An arginine projecting from a loop, near a patch of hydrophobic side chains, marked this site on the DUF655 domain-containing protein of a Candidatus Bathyarchaeota archaeon. Every structure here is a model, and every gain, loss or lack of change is a computed estimate rather than a measurement.

Target sequence: MLMKYQKTYEDYGYILNILPYPSRRAPKMVQLVGNTVEIIGEKYFTLLEAVLKKNISVTVGERVALSRGPESKIAFVTGRLSYHELSGPAQAELPEIIEKIVADNEKEFVEFFNKSQPISPRMHALELIPGVGKKYMLSILRERSISPFKSFKDVKERTGIPDPVKLLTKRILEELMEENPKYRLFVKG

Starting minibinder, 84 residues: MKEKLKEIKEKLLSEEDNEKFYKLLENTIKTANIEEFKYLVKEFKKLPSSERADSALFFFEKAVEVGVSKEESLDEKLKKIAKQ

In silico complex, binder last:
Amino acid sequence: MLMKYQKTYEDYGYILNILPYPSRRAPKMVQLVGNTVEIIGEKYFTLLEAVLKKNISVTVGERVALSRGPESKIAFVTGRLSYHELSGPAQAELPEIIEKIVADNEKEFVEFFNKSQPISPRMHALELIPGVGKKYMLSILRERSISPFKSFKDVKERTGIPDPVKLLTKRILEELMEENPKYRLFVKG
Amino acid sequence: MKEKLKEIKEKLLSEEDNEKFYKLLENTIKTANIEEFKYLVKEFKKLPSSERADSALFFFEKAVEVGVSKEESLDEKLKKIAKQ
Repeated sequence: MLMKYQKTYEDYGYILNILPYPSRRAPKMVQLVGNTVEIIGEKYFTLLEAVLKKNISVTVGERVALSRGPESKIAFVTGRLSYHELSGPAQAELPEIIEKIVADNEKEFVEFFNKSQPISPRMHALELIPGVGKKYMLSILRERSISPFKSFKDVKERTGIPDPVKLLTKRILEELMEENPKYRLFVKG
Repeated sequence: MKEKLKEIKEKLLSEEDNEKFYKLLENTIKTANIEEFKYLVKEFKKLPSSERADSALFFFEKAVEVGVSKEESLDEKLKKIAKQ
């Protein structure tokens, strides 16, 4: 396999907004081609701008394939976006769509609670989750040493954390909104 | 001819900067003839999906489909590609 400069490739993403034209930041040759969409990738939370295939319609919140193929609705990705480059409507959709991605990928996120490690001598990766301070972090470590968490419900019941899905969503949003976060737990695109 | 096209392929696939990528792609569209586009289509179709491979392949396939000519300006070629 050829080494590529793109370390994180999204196979699927969710439509955040549909635009009648590409952004003004898009390359000129892309501006001629047609209707665009703003997308968040489901694996690395990569923010993307892409061109739809002709005569294809999509809806906000729809899951779409990003790899090429005859059933793909996306012709090609035109570029990666920062949070601040997203349209206002796309920014407004992010909380609900990220929450859906987190909820739909429970096993991967529960594995974060089970396997996360210290990131420095004074900070555990768990403490980067909003509302999870040292007390909750120690509770998570104690409970997972007894047995691994099996679900978000299990995390909540054994540690008292009041809504793991919403707290994870908030962390992902923070990572997207900050230009250069010191630590990237989830946003790796 | 093949050495030139192979180098263009490698540069397009390895370019991290989106502006530089599309500039290289524009230059390729400006200078290539139809046989060179057909070769590039074959080479890019072999690749697994990626943002760079898929973007380049879109334009190369359209160039073949609409039959761009070396005598056409870049703007004329891009307008033909966009109509499809």

The arginine, target Arg68, formed a salt bridge with binder Asp54. The binder's Tyr22, Phe58 and Phe59 covered the patch around target Met29, Val33 and Phe76. Each mutant was made from, and compared with, the best design so far, called the incumbent. All substitutions were in the binder.

## Mutant 1

Changing serine 14 to leucine, asparagine 18 to histidine and aspartate 54 to methionine was predicted to impair binding. Met54, in binder helix 4, still touched target Arg68 but could not pair with its charge, and the preceding binder loop lost its hydrogen bonds to that arginine. Binder His18 also dropped a hydrogen bond to the backbone of target Thr78. These polar losses probably contributed.

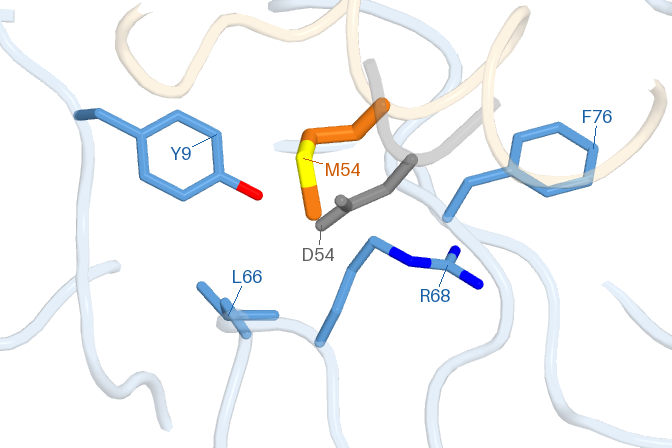
Aspartate 54 to methionine near target Arg68, with the old side chain gray, the new one orange and target residues blue. Throughout, dashed lines are the polar contacts of just the one model drawn; the text follows the consensus of the predictions, so the two can differ.

## Mutant 2

Glutamate 26 to tryptophan, glutamate 51 to threonine, alanine 53 to glutamine and serine 55 to valine came out far behind in the prediction. No reliable complex emerged. Threonine could not have kept binder Glu51's salt bridge to target Arg80, and branched valine may have crowded target Phe76, where the small serine had rested.

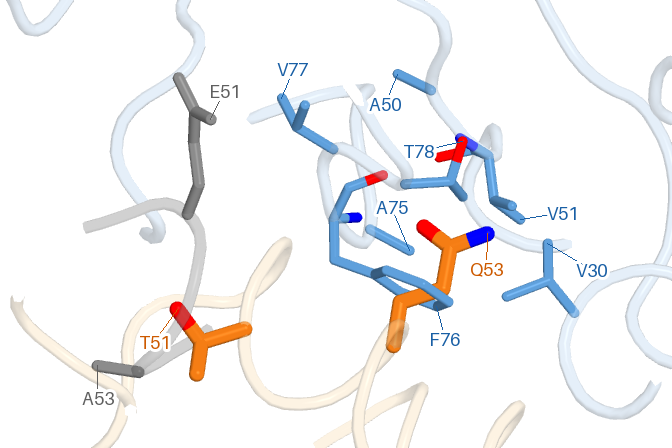
Glutamate 51 to threonine and alanine 53 to glutamine, overlaid on the earlier pose, with target Phe76, Val77 and Thr78.

## Mutant 3

The calculation disfavored glutamate 15 to glutamine, serine 49 to tyrosine, serine 50 to leucine and alanine 53 to arginine. Binder loop residues Tyr49 and Leu50 reached target Tyr9 and Tyr5, respectively. However, binder Arg53 put a positive charge beside target Arg68, which exchanged binder Asp54 for Glu61 as its partner. Repulsion may have outweighed the new packing.

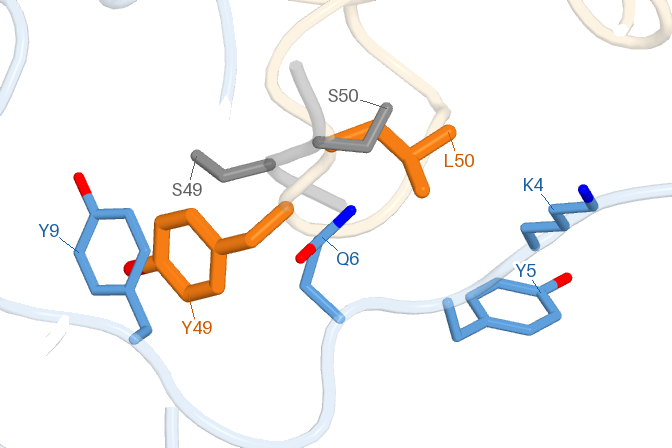
Serine 49 to tyrosine and serine 50 to leucine near target Tyr5 and Tyr9, with the old binder overlaid on the new pose.

## Mutant 4

With glutamate 16 to lysine, asparagine 18 to threonine, lysine 45 to serine and glutamate 51 to proline, predicted binding was reduced. Binder Glu51 had lain against target Tyr9 and Val77 while pairing with Arg80, whereas proline reached only Val77. Binder Thr18 made no lasting contact. The thinner coverage of the target strand was a plausible cause.

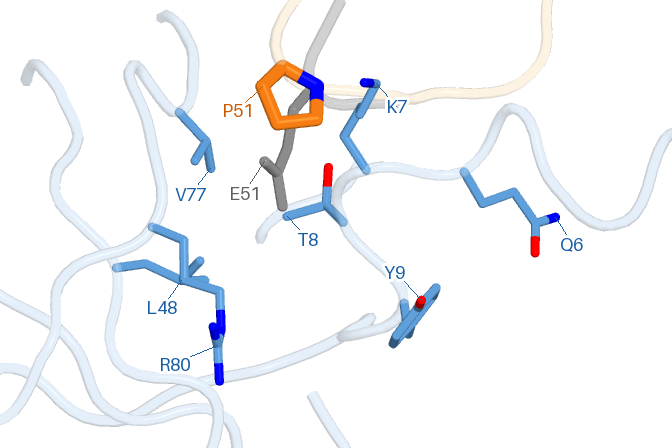
Glutamate 51 to proline beside target Tyr9, Val77 and Arg80.

## Mutant 5

Together, glutamate 16 to methionine, aspartate 54 to glutamine and alanine 82 to valine were expected to reduce affinity. Binder Met16 and Val82 added contact with target Met1 and Val33, respectively. As in mutant 1, though, a neutral residue at binder position 54 came with loss of the salt bridge and loop hydrogen bonds to target Arg68. A new bridge from binder Glu61 apparently did not compensate.

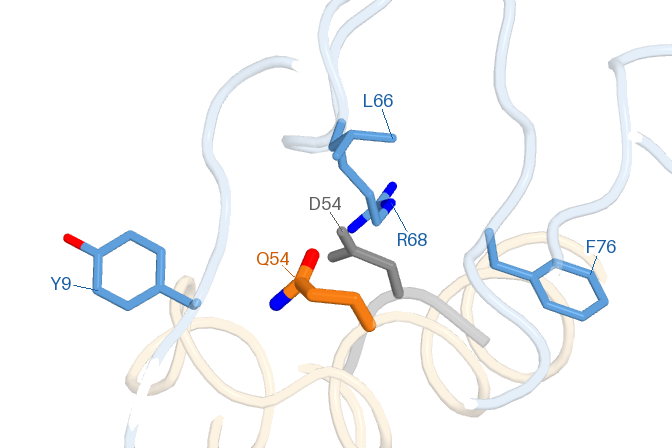
Aspartate 54 to glutamine among target Tyr9, Arg68 and Phe76.

## Mutant 6

Leucine 13 to lysine, tyrosine 22 to glutamate, leucine 47 to phenylalanine and phenylalanine 58 to leucine were strongly disfavored by the calculation. The binder could not be placed with confidence. Its Tyr22 had covered target Pro27, Met29 and Val30, and its Phe58 had covered Val33, Ala75 and Phe76. A charge and a smaller side chain probably suited this nonpolar surface poorly.

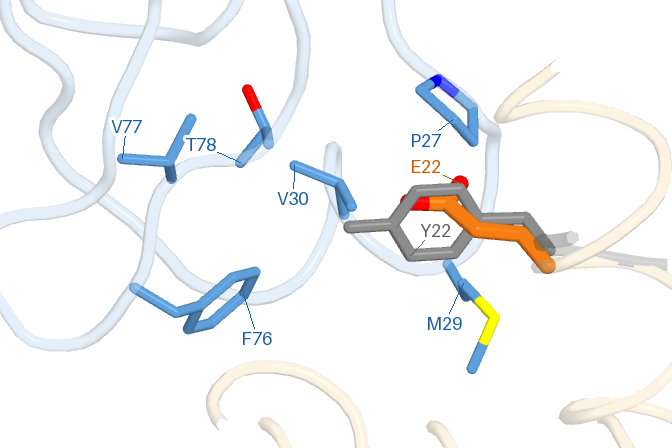
Tyrosine 22 to glutamate, overlaid on the earlier pose, near target Pro27, Met29 and Val30.

## Mutant 7

Glutamate 51 to methionine, serine 55 to aspartate and lysine 83 to histidine were predicted to impair binding severely. Binder Met51 gave up the salt bridge to target Arg80, and His83 the backbone hydrogen bond to target Lys54. Binder Asp55 lost serine's bond to the target Val77 backbone and set a carboxylate against Phe76, where shedding water was probably costly.

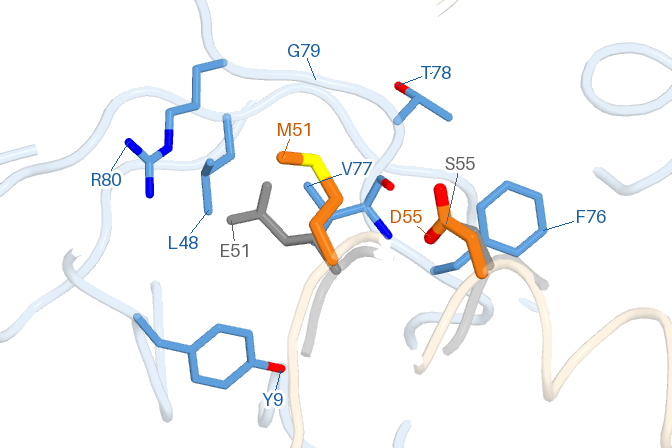
Glutamate 51 to methionine and serine 55 to aspartate along target Phe76, Val77 and Arg80.

## Mutant 8

Serine 14 to glutamate, glutamate 26 to aspartate, serine 55 to alanine and phenylalanine 58 to tyrosine came out ahead in the prediction, and all were carried forward. Binder Ala55 stayed against target Phe76 without serine's hydrogen bond to Val77, suggesting that a small, helix-friendly side chain sufficed. Binder Tyr58 kept the same partners, Glu14 shifted from target Tyr5 to Lys4, and binder Asp26 only grazed target Met29. No substitution could be credited alone.

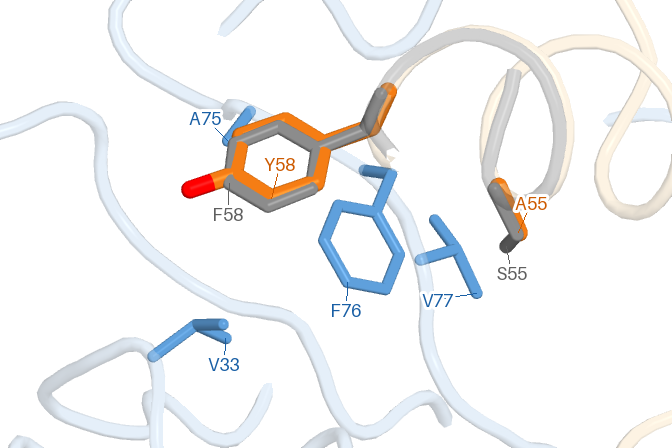
Phenylalanine 58 to tyrosine and serine 55 to alanine beside target Val33, Ala75 and Phe76.

## Mutant 9

After lysine 6 to leucine, phenylalanine 21 to lysine, serine 49 to tyrosine and alanine 55 to proline, predicted binding was sharply reduced. The model gave no trustworthy pose. Proline may have distorted binder helix 4 where Ala55 had met target Phe76. Binder Phe21 had made no stable target contact, so any harm there probably came through the fold.

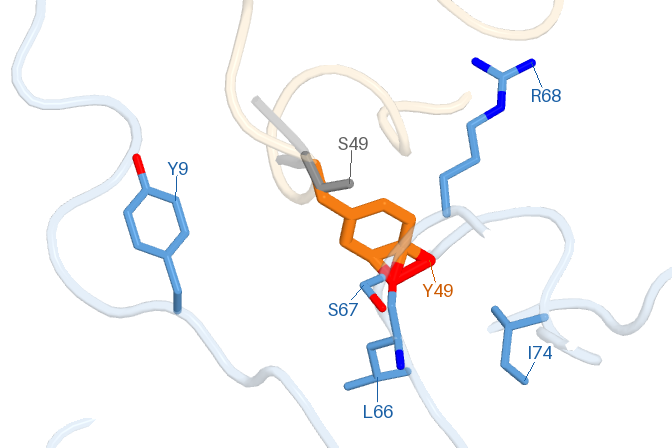
Serine 49 to tyrosine with target Tyr9, Ser67 and Arg68.

## Mutant 10

Tyrosine 22 to arginine, leucine 47 to histidine, leucine 57 to proline and phenylalanine 59 to tyrosine were expected to reduce affinity greatly. With the bound arrangement uncertain, only the old contacts offered clues. A charge again replaced binder Tyr22 on the hydrophobic patch, and proline may have broken helix 4 where binder Leu57 had supported target Arg68.

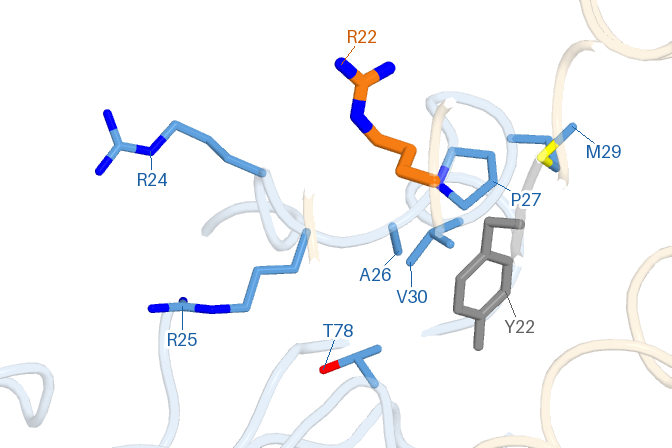
Tyrosine 22 to arginine with target Pro27, Met29 and Val30.

## Mutant 11

Phenylalanine 44 to tryptophan, serine 50 to phenylalanine and phenylalanine 59 to leucine fell far behind the incumbent in the prediction. No dependable complex was found. Binder positions 44 and 50 had been peripheral, but Phe59 had sat among target Met29, Val33 and Phe76, a space leucine may have underfilled.

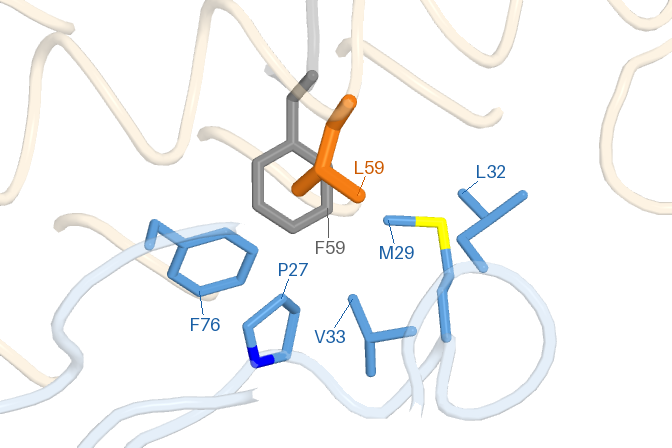
Phenylalanine 59 to leucine with target Met29, Val33 and Phe76.

## Mutant 12

Aspartate 26 to glutamate, phenylalanine 44 to leucine, leucine 47 to glutamate and alanine 63 to leucine left predicted binding essentially unchanged, and the incumbent stayed. Binder residue 47 bonded to target Arg68 through its backbone, which could explain its tolerance of a different side chain. Binder Glu26 regained contact with target Met29, while the new leucines scarcely engaged the target.

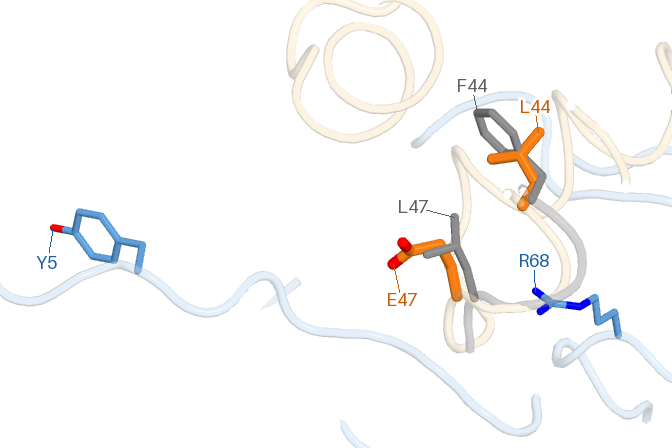
Leucine 47 to glutamate and phenylalanine 44 to leucine near target Tyr5 and Arg68.

## Mutant 13

Tyrosine 22 to phenylalanine, serine 49 to tyrosine, glutamate 51 to tyrosine and tyrosine 58 to phenylalanine were favored by the calculation, giving a new incumbent. Binder Tyr51 surrendered the salt bridge but spread across target Tyr9, Leu48, Val77 and Arg80, hydrogen bonding to the Glu10 backbone. Charge was thus apparently dispensable there. Binder Phe22 extended its reach to target Phe76 and Thr78, and binder Tyr49 lay against target Tyr9.

Hydrogen bonds shifted too: binder Arg52 replaced Asn18 at target Thr78, and binder Asp54 engaged target Tyr9, while backbone bonds to target Arg68 disappeared. Broader aromatic packing plausibly explained the combined gain.

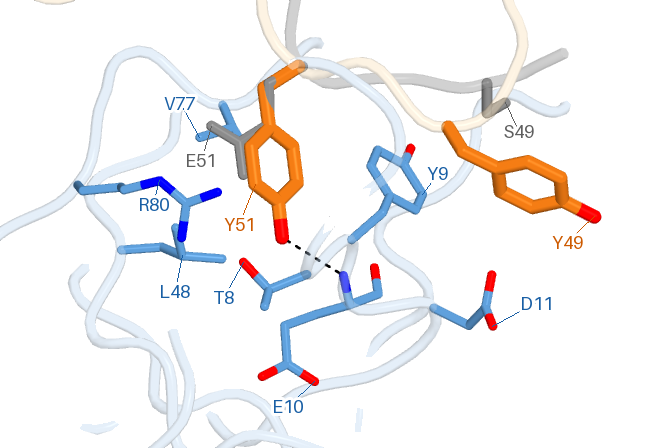
Glutamate 51 to tyrosine and serine 49 to tyrosine among target Tyr9, Glu10, Leu48 and Arg80.

## Mutant 14

Asparagine 18 to threonine, leucine 25 to valine and aspartate 26 to glutamate, all in binder helix 2, were predicted to improve binding and were kept. Where Asn18 had only brushed the target, Thr18 contacted target Arg25 and bonded to the Thr78 backbone. Binder Val25 and Glu26 remained on target Met29. Threonine may have helped, but it had formed no such contacts in mutant 4, so context seemed to matter.

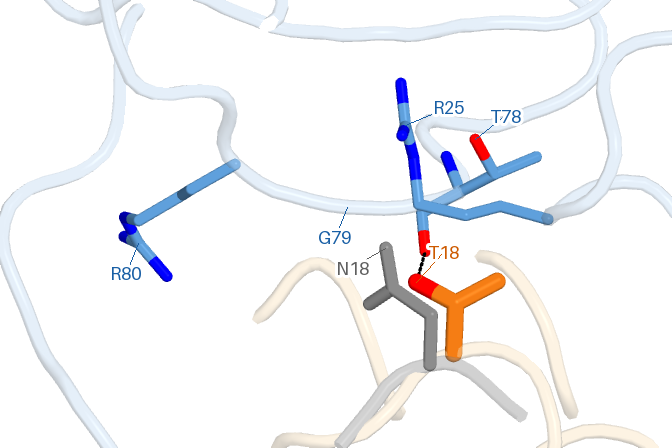
Asparagine 18 to threonine beside target Arg25 and Thr78.

## Mutant 15

With threonine 18 to asparagine, leucine 47 to valine and tyrosine 49 to histidine, predicted binding was about the same, and the incumbent was retained. Binder Asn18 lost the bond to target Thr78, while binder His49 held on to target Tyr9 and added a backbone-to-backbone bond with Gln6. These changes may have cancelled, or each may have mattered little.

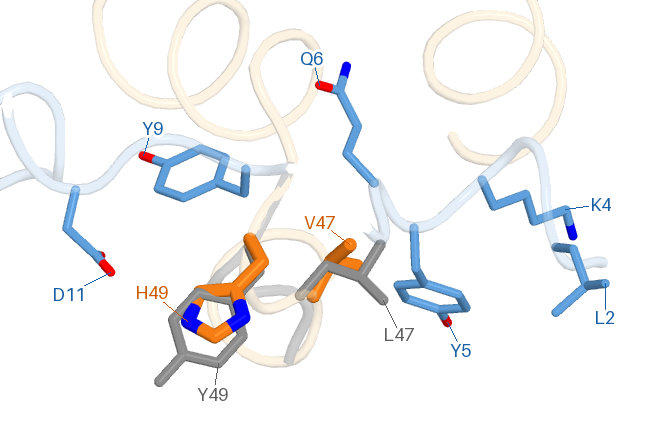
Tyrosine 49 to histidine and leucine 47 to valine near target Lys4, Gln6 and Tyr9.

## Mutant 16

Glutamate 14 to arginine, proline 48 to valine, tyrosine 49 to glutamate and phenylalanine 59 to arginine were heavily disfavored by the calculation. No convincing pose remained. Binder Arg14 reversed a charge that had paired with target Lys4, and binder Glu49 removed a ring from target Tyr9. Binder Arg59 would have buried a charge in the hydrophobic patch, probably at considerable cost.

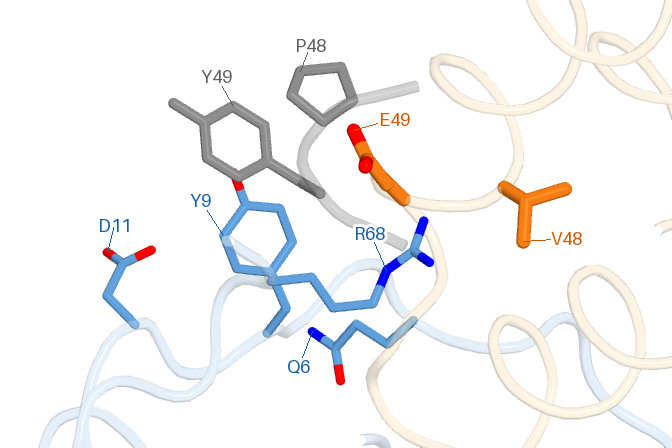
Tyrosine 49 to glutamate and proline 48 to valine with target Tyr9, Asp11 and Arg68.

## The resulting design

Mutant 14 was the best overall, far ahead of the start in the prediction and with a confidently modelled interface. It differed from the start by Glu14, Thr18, Phe22, Val25, Tyr49, Tyr51 and Ala55.

Final sequence: MKEKLKEIKEKLLEEEDTEKFFKLVENTIKTANIEEFKYLVKEFKKLPYSYRADAALFFFEKAVEVGVSKEESLDEKLKKIAKQ

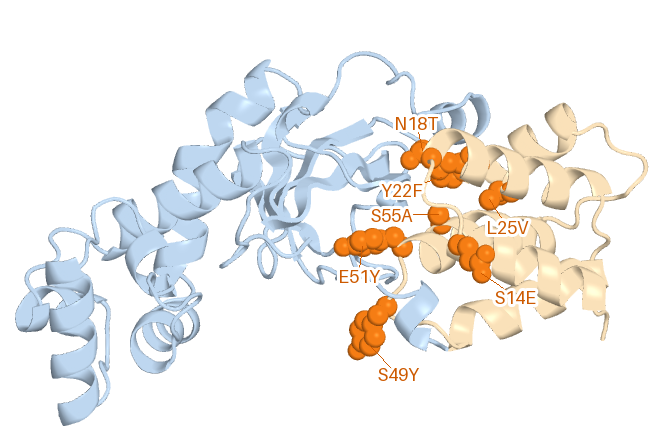
The final complex, with the target pale blue, the binder pale orange and side chains that differ from the start as orange spheres.

Because substitutions came in groups, the preferences at single positions were inferences. The predictions favored aromatic rings at binder positions 22, 58 and 59 over the patch around target Met29, Val33 and Phe76, with a small residue such as alanine at binder position 55. They also favored tyrosine at binder position 51, between target Tyr9 and Arg80, and accepted tyrosine or histidine at 49. Around this core, they favored binder Asp54 near target Arg68, with binder Glu61 and Glu14 pairing with target Arg68 and Lys4, respectively.

The binder features to avoid, judging from the disfavored mutants, were charges at 22, 55 or 59, a positive charge at 53, loss of the acid at 54, smaller nonaromatic replacements at 58 or 59, and proline in helix 4.